Interviewer: What surface does the binder cover?

Designer: A largely hydrophobic patch of helix and strand, bordered by an arginine-bearing loop, on an exonuclease domain-containing protein from Magnoliopsida. Structures and outcomes alike are computed, not measured, and reflect a computational prediction of each variant's interface.

Interviewer: The target sequence is: MVFFDVETTAASADEGQRSVLEFGAIVVCPRRLVEVDSYHTVIRPGDMSAVSKRFAAMVDVDVASAPSFDQVAERIFGVLDGRVWAGHNIQRFDCHRIREAFAAIGRAAPEPVAIVDSLNVLAHDFGRRAGDLKMATLASYFGIGKQSHRSLDDARMNLEVLKRCATLLLLESTLPPGMLHSSAAGAITRKRSNHQEEPSSSSLVNVTPSKRKQRQGSGGKIRPKAATTTPKPCFHMILRHSRTILR

The starting 93-residue minibinder is: RRFRFKFSVPSDSSDKLFLSKSISGGKVRIKIKLNGKTFEFVFPAEDFDEDALDEIEEELRESAEDEDDKRLVKAATVLLSLLFYAFAVLKNL

Computed backbone of the complex, before any changes:
């Protein structure tokens, strides 16, 4: 699968046209949810006057010397075509910008095999707990850091936000209402992200005052793990039974 | 409601793919609605592993009748991977 993000010029006054100024993507192993490859480029627009001074100052390259979309289109196509597309608000924005950019050079746009828009996923399951569903707001809520407004960094941030959101929602589904307060939830998800250690079976996410990511049974009171041991029925019998009640 | 949470993959039609999970009595129940078809999987919480994900994905893939079904199966596997990631994180606490 691929997480991607684009930065664009402002909408033109004429037809709301936008030129892609930056493309950033990470190729993610869907099973492990880890980055296995990345691609990034700054893109020279047809109209250099549409490039804001802020964007030109943010990037590490001279935008006037950057490749045109036509020069990078084959690389972008190879990153996107035939993959699951993931991103934040990409159905309403980034997907359209990519399609328009390929059409402008007379090339067929890449096709996704599926779309996972994190804005829509979070709207259904997370709601407005962070205030709104903007990537900057969500990143601040989870203590990931500031949004850099750079396409590659923002694509990486999107994956981390989804992981933390999924973890918080699962935690809440396993605890009595009101037991989890925001500081404990933030500590759990932030601690896992901040350490960047190789995950060993002995490494644990901790809620303790400790800044270390290691096996500690103190401070992190997540009741479901500590509360129960249950009978261990045969896995294959359980799964086989599930197939027979398919309705 | 407090023992259920849901992941949804919105498409142009939000009714095409729906995934929900509930935990009750040390069992994980996964319900997937895919193009009007309903799938339900139940595992002991300790048996919810990568092999369980492979079996869910295989069953969903074998049920796919057209290209739209195949797209939704791929989206469902992403949501299952997010769910499994979250479960693995919390299980290690």
């Amino acid at each position: 699968m691929v997480f991607f993000d684009v930065e664009t010029t402002a909408a033109s006054a004429d037809e709301g046209q936008r030129s892609v100024l930056e493309f950033g993507a990470i190729v993610v192993c869907p099973r492990r949810l880890v980055e296995v490859d990345s691609y990034h480029t700054v893109i020279r627009p047809g109209d250099m006057s549409a490039v804001s001074k802020r964007f030109a100052a943010m990037v590490d390259v001279d935008v006037a010397s950057a490749p045109s979309f036509d020069q990078v289109a084959e690389r972008i196509f190879g990153v996107l075509d035939g993959r699951v597309w993931a991103g934040h608000n990409i159905q309403r924005f980034d997907c359209h910008r990519i399609r328009e950019a390929f059409a402008a050079i007379g090339r067929a746009a890449p096709e996704p095999v599926a779309i996972v828009d994190s804005l829509n996923v979070l709207a259904h399951d997370f709601g407005r707990r962070a205030g709104d569903l903007k990537m900057a707001t969500l990143a601040s809520y989870f203590g990931i850091g500031k949004q850099s407004h750079r396409s590659l960094d923002d694509a990486r941030m999107n994956l981390e936000v989804l992981k933390r959101c999924a973890t918080l929602l699962l935690l809440e589904s396993t605890l009595p209402p009101g037991m989890l307060h925001s500081s404990a939830a933030g500590a759990i998800t932030r601690k896992r992200s901040n350490h960047q250690e190789e995950p060993s079976s002995s490494s644990l996410v901790n809620v303790t005052p400790s800044k270390r990511k290691q096996r500690q049974g103190s401070g992190g009171k997540i009741r479901p793990k500590a509360a129960t041991t249950t009978p261990k029925p045969c896995f294959h019998m359980i799964l086989r039974h599930s197939r027979t009640i398919l309705r | 409601r407090r023992f259920r949470f849901k992941f949804s993959v919105p498409s142009d039609s939000s009714d095409k793919l729906f995934l929900s999970k509930s935990i009750s009595g040390g069992k994980v129940r996964i319900k997937i609605k895919l193009n009007g078809k309903t799938f339900e999987f139940v595992f002991p919480a300790e048996d919810f592993d990568e092999d369980a994900l492979d079996e869910i994905e295989e069953e969903l893939r074998e049920s796919a009748e057209d290209e739209d079904d195949k797209r939704l199966v791929k989206a469902a596997t992403v949501l299952l991977s997010l769910l499994f990631y979250a479960f693995a994180v919390l299980k290690n606490l």

How do they meet?

Designer: The binder's second helix lies across the patch, from target Val113 to Leu171, while its first helix forms salt bridges with target Arg31 and Arg32. Each variant is compared with the parent sequence, the best design so far.

Interviewer: What happens with Phe3Asn and Leu90Met?

Designer: Phe3, in the binder's first strand, grazes target Ser173, and Leu90, in its second helix, packs against Thr167, Leu170 and Leu171. The variant ranks about level, so the parent sequence stays. Asn3 rests on Ser173, and Met90 keeps both leucines while trading Thr167 for Thr174. Methionine plausibly preserves the hydrophobic cover.

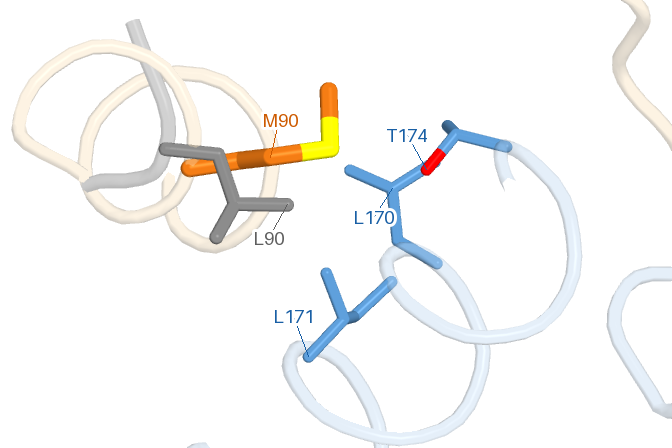
Leu90Met beside target Leu170, Leu171 and Thr174, with the old side chain gray, the new one orange and the target's residues blue. In every panel, a dashed line is a polar contact in that particular model; the text goes by what most predictions agree on, which may be fewer bonds.

Interviewer: And Ser8Val, Val89Met and Leu90Arg?

Designer: Ser8, in a loop, brushes target Asp125, while Val89 and Leu90 share Thr167. This ranks lower. Val8 has no lasting contact, Met89 hardly reaches Thr167, and Arg90 lies against Leu170, Leu171, Thr174 and Leu246. A charge among leucines may be costly, as may the looser packing on Thr167.

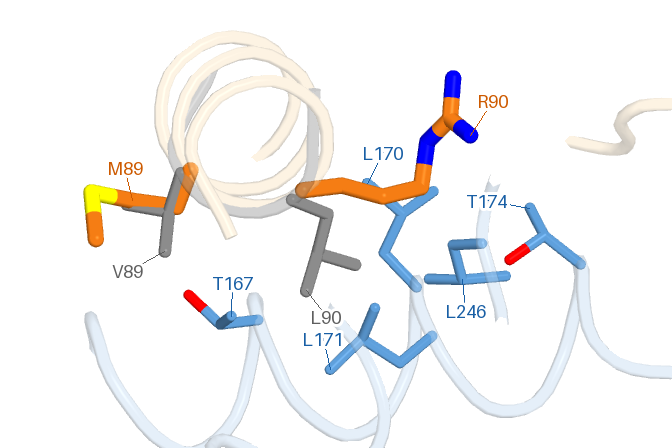
Leu90Arg and Val89Met with target Thr167, Leu170 and Leu171.

Interviewer: What about Thr38Tyr with Ala52Met?

Designer: Thr38, in the fourth strand, and Ala52, in the first helix, make no consistent target contact. The ranking holds about steady. Neither larger side chain engages the target, which probably explains it.

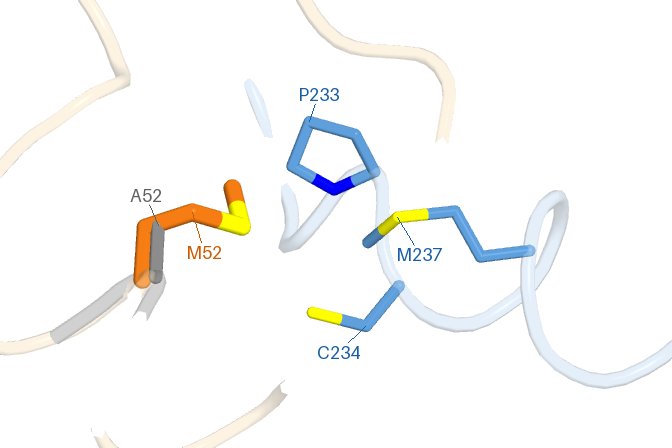
Ala52Met with target Pro233, Cys234 and Met237.

Interviewer: How do Glu59Tyr and Tyr85Phe fare?

Designer: Glu59, in the first helix, is off the interface, whereas Tyr85, in the second, packs against target Leu33 and Lys163. The pair ranks far lower, with no reliable pose. Tyrosine's hydroxyl may suit the neighboring lysine, but the swap at 59 could also be responsible.

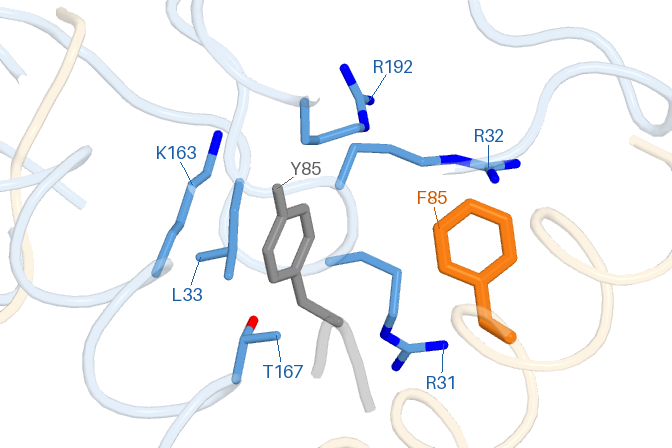
Tyr85Phe with target Leu33, Lys163 and Thr167.

Interviewer: What does Ser8Val do alone?

Designer: It replaces the serine that skims target Asp125, and the rank hardly moves. Val8 packs on Asn120 to no evident benefit. That suggests the earlier triple swap suffers from its changes at 89 or 90.

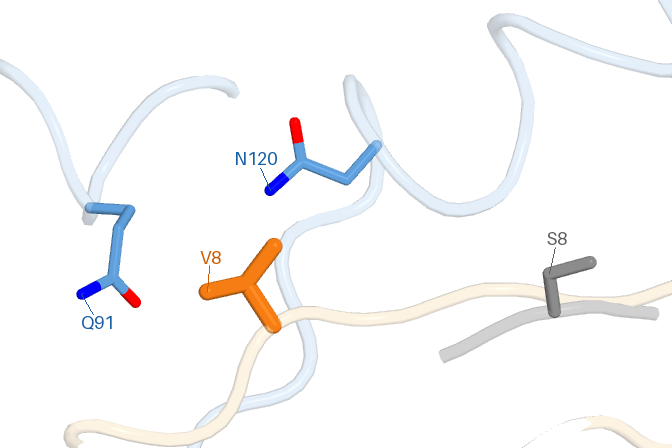
Ser8Val with target Gln91 and Asn120.

Interviewer: And Arg4Val, Leu82Ala and Tyr85Gly?

Designer: Arg4, in the first strand, has no regular partner. Leu82 contacts target Leu33 and Leu162, beside Tyr85 on Leu33 and Lys163. The variant ranks far lower and cannot be placed with confidence. Removing two large side chains probably hollows out the interface, and glycine can weaken a helix, though no swap is isolated.

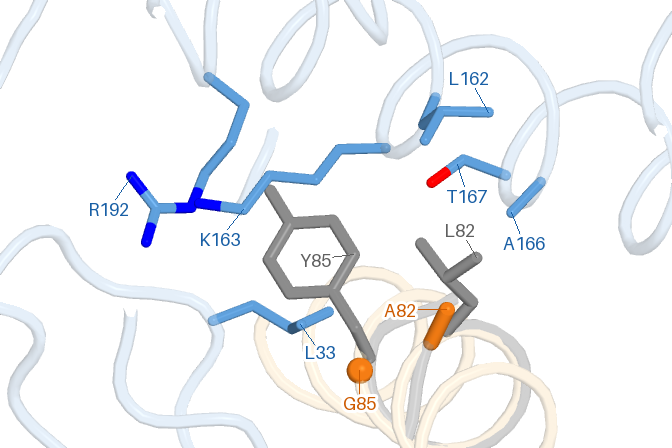
Tyr85Gly and Leu82Ala with target Leu33, Leu162 and Lys163.

Interviewer: What comes of Ser11Pro with Lys74Tyr?

Designer: Ser11, in a loop, just reaches target Gln91, and Lys74, in the second helix, lies on Val113. This ranks higher and becomes the parent sequence. In a shifted pose, Pro11 packs on Asn120, Tyr74 covers both Val84 and Val113, and binder Phe3 settles against Ser173. An aromatic ring should suit two valines better than lysine does, and proline may stiffen the loop; either could contribute.

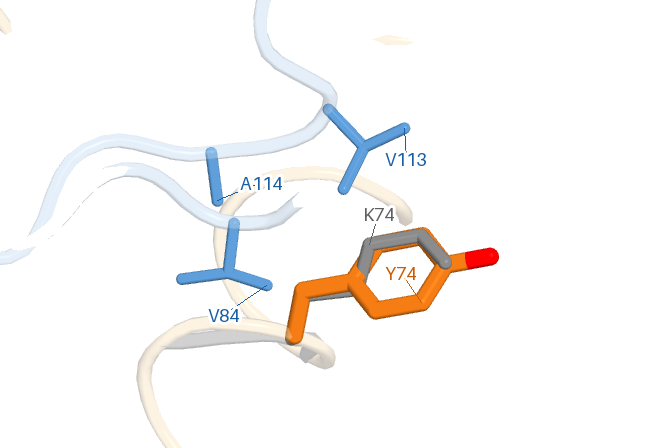
Lys74Tyr with target Val84, Val113 and Ala114.

Interviewer: How about Phe3Ala?

Designer: Phe3 now packs along target Ser173, Thr174, Leu175 and Pro176. With alanine the design ranks far lower, and its pose is uncertain. A methyl group presumably cannot replace that packing. Asparagine is tolerated here in the earlier variant, but it is larger, and that variant's parent makes little use of Phe3.

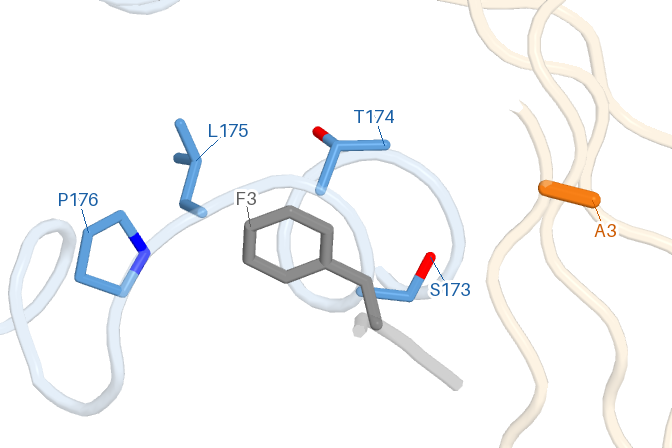
Phe3Ala with target Ser173, Thr174, Leu175 and Pro176.

Interviewer: And Thr77Ala?

Designer: Thr77 sits in the second helix without a stable target contact. The swap ranks far lower, leaving no dependable pose. The contacts don't explain this; the threonine might support the binder's own structure.

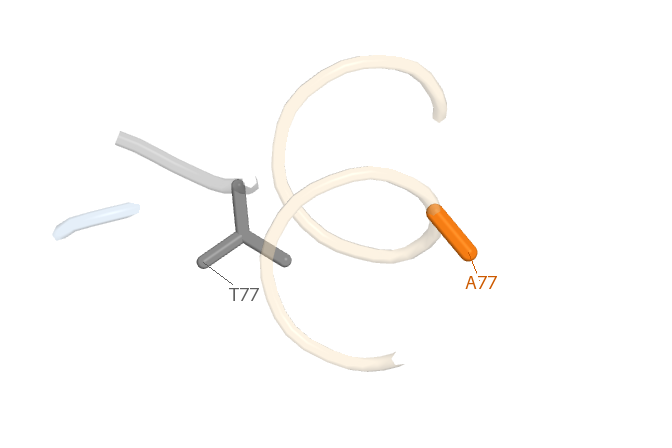
Thr77Ala, with no target residue close enough to draw.

Interviewer: What about Phe5Val, Glu50Arg and Leu82Lys?

Designer: Phe5, in the first strand, packs on target Ala166, Leu169 and Leu170. Glu50, in the first helix, grazes Arg31, and Leu82 meets Leu33, Leu162 and Ala166. Together they rank far lower, with no trustworthy placement. Each is suspect: valine removes bulk, arginine faces another arginine, and lysine brings charge into a hydrophobic site.

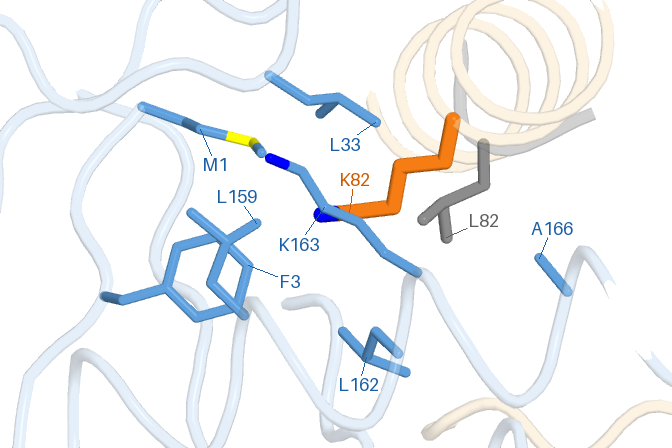
Leu82Lys with target Leu33, Leu162 and Ala166.

Interviewer: How does Arg71Glu fare?

Designer: Arg71, in the second helix, lightly touches target Val113 and Ala114. The variant ranks higher and takes over as the parent sequence. Glu71 packs on Ala114 and the pose shifts, although binder Phe5, Phe7 and Ser8 lose contact with target Leu170, Ala166 and His124, respectively. Glu71 forms no salt bridge with the target, so the shorter side chain may simply seat better.

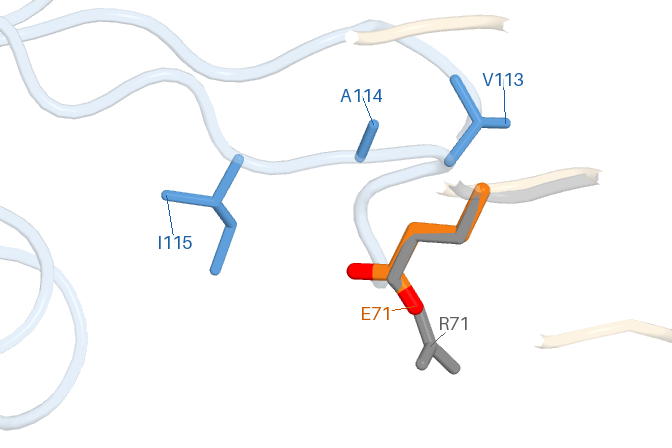
Arg71Glu with target Val113, Ala114 and Ile115.

Interviewer: And Ala88Leu, Leu90Trp and Asn92Tyr?

Designer: All lie toward the second helix's end, where only Leu90 of the three holds the target, at Thr167, Leu170 and Leu171. They rank far lower, and no convincing pose emerges. Three bulkier side chains may crowd this end.

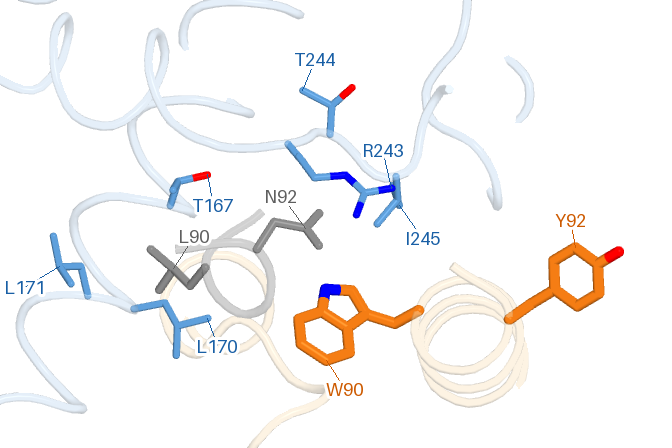
Leu90Trp and Asn92Tyr with target Thr167, Leu170, Leu171 and Ile245.

Interviewer: What does Ala75Gln do?

Designer: Ala75, in the second helix, skims target Ala114 and Val116. The rank is essentially unchanged, so the swap is not kept. Gln75 hydrogen-bonds to the backbone of Ile115, binder Glu50 packs on Arg31, and the backbone of binder Leu93 bonds to Arg243. These additions evidently don't suffice, perhaps because they only replace bonds to water.

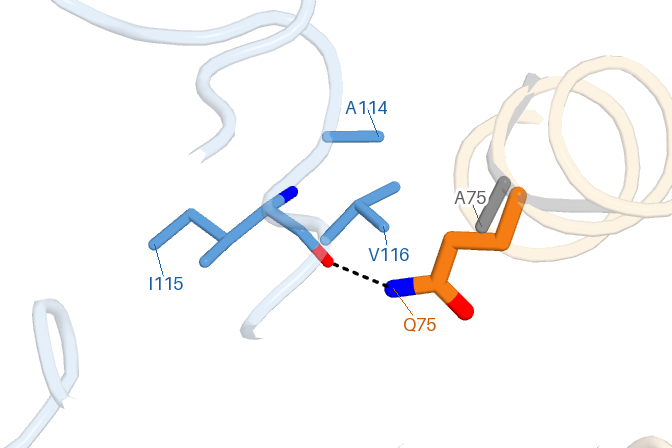
Ala75Gln with target Ala114, Ile115 and Val116.

Interviewer: What about Lys6Arg, Leu53Val and Thr77Ala?

Designer: Lys6, in the first strand, and Thr77 lack steady partners, while Leu53, in the first helix, leans on target Arg31. This ranks far lower. The binder adopts a different pose in which none of the new residues holds the target. Thr77Ala could account for the drop, given its effect alone.

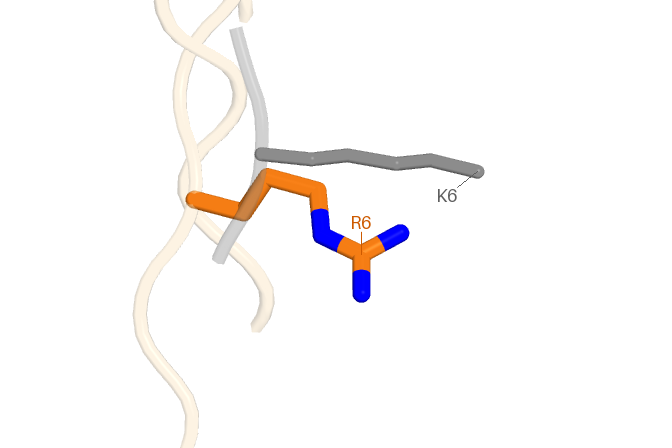
Lys6Arg, with no target residue close enough to draw.

Interviewer: And Ala88Asn?

Designer: Ala88, in the second helix, has no persistent target contact. The variant ranks alongside the parent sequence, which stays. Asn88 finds no partner either, so a small polar residue seems tolerable here.

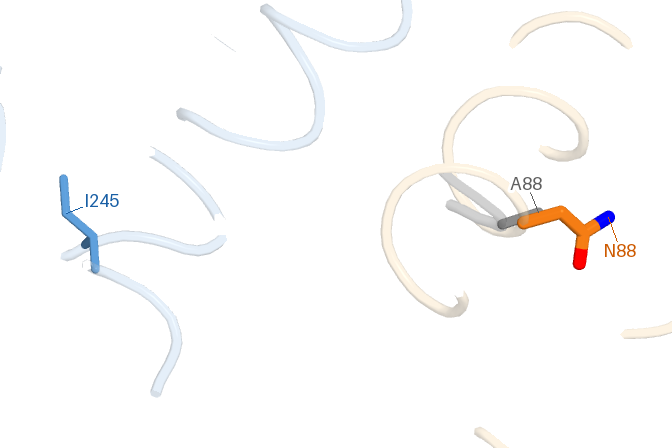
Ala88Asn with target Ile245.

Interviewer: How do Glu50Pro, Leu53Ile and Glu57Arg fare?

Designer: In the first helix, Glu50 forms a salt bridge with target Arg32, Leu53 packs on Arg31, and Glu57 pairs with Arg31's charge. The combination ranks lower. Pro50 rests on Arg31, but Ile53 and Arg57 lose contact. Binder Asp51 gains a salt bridge to Arg31, apparently too little to make up for two lost acids.

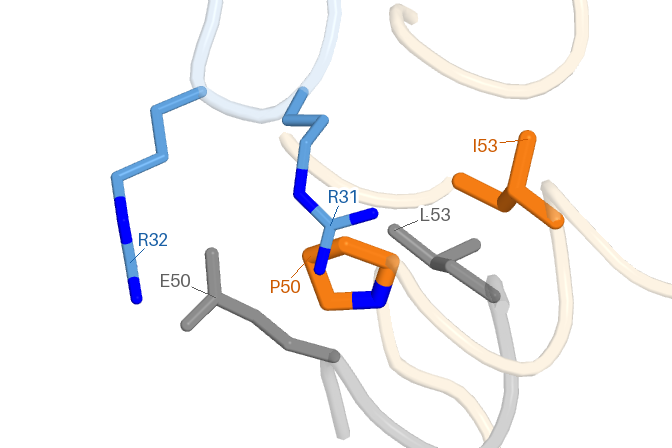
Glu50Pro and Leu53Ile with target Arg31 and Arg32.

Interviewer: What happens with Ser81Phe?

Designer: Ser81, in the second helix, hydrogen-bonds to the backbone of target Pro30 and packs against Leu33. Phenylalanine ranks far lower, with no credible pose. It cannot make that bond, and its ring is probably too large for the space.

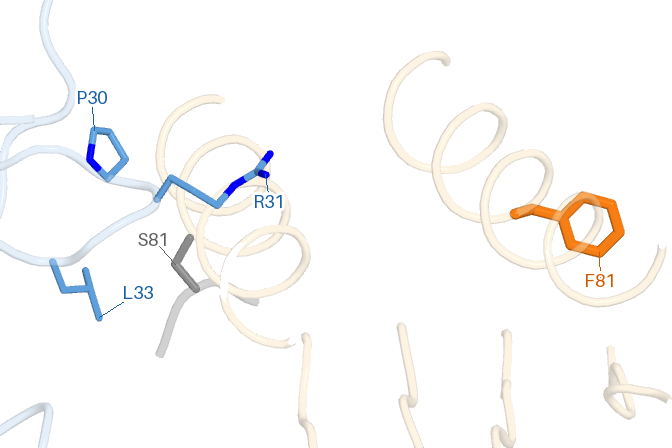
Ser81Phe with target Pro30, Arg31 and Leu33.

Interviewer: And Lys6Arg, Lys21Met and Ala75Gln?

Designer: Lys6 has no regular contact, Lys21 in the second strand lies on target Leu170, and Ala75 brushes Ala114 and Val116. This ranks higher, giving a new parent sequence. Arg6 packs on and hydrogen-bonds to His124, and its backbone bonds to Asp125. Met21 only grazes Leu170. Gln75 bonds to Ile115's backbone and packs on Val116, while binder Glu50 gains a backbone bond to Arg31. Arg6 may help anchor the strand, but Gln75 is neutral alone and Arg6 makes no contact in the earlier variant with Thr77Ala, so the gain may depend on the combination.

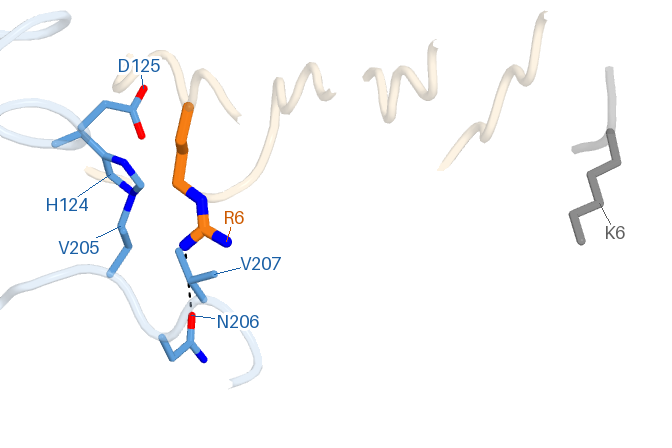
Lys6Arg with target His124 and Asp125.

Interviewer: Which design is best overall?

Designer: That one, carrying Lys6Arg, Ser11Pro, Lys21Met, Arg71Glu, Lys74Tyr and Ala75Gln. It ranks far higher than the start, and its predicted interface is confident.

Its sequence is: RRFRFRFSVPPDSSDKLFLSMSISGGKVRIKIKLNGKTFEFVFPAEDFDEDALDEIEEELRESAEDEDDKELVYQATVLLSLLFYAFAVLKNL

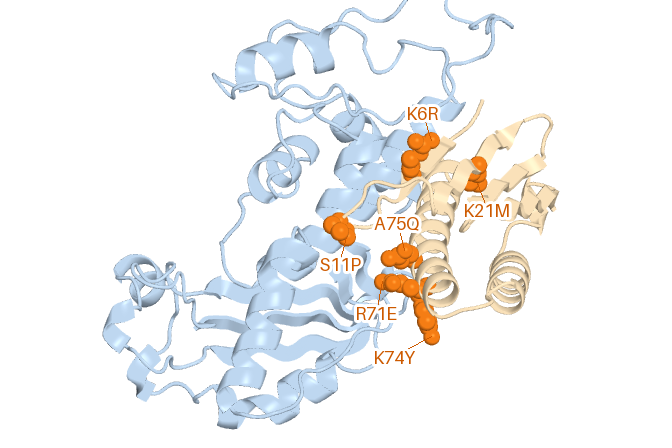
The whole final complex, with the target pale blue, the binder pale orange and side chains that differ from the start as orange spheres.

Interviewer: So what does this target want from a binder?

Designer: The predictions favor a mostly hydrophobic helix face: Val78 on target Met1 and Val116, Leu82 and Tyr85 around target Leu33, and Ala86, Val89 and Leu90 along the target helix bearing Thr167 and Leu170. Binder position 81 appears to need a small hydrogen-bonding side chain. Binder Phe3 and Phe5 extend the hydrophobic cover over target Ala166 and Leu169.

At the edges, they favor acids at binder positions 50, 54 and 57 facing the target's arginine loop, and glutamate over arginine at 71. Tyr74 over the target's valines, Gln75 at its strand backbone and Arg6 at its His124 belong to the best design, though each comes in with other swaps and none can be credited alone.

They argue against bulk at 81 and alanine at 3 or 77, even though Thr77 has no steady target contact. On the weaker evidence of combined swaps, they also disfavor shrinking Leu82 or Tyr85, placing charge at 82 or 90, crowding the second helix's end, and turning positive side chains toward the target's Arg31 and Arg32.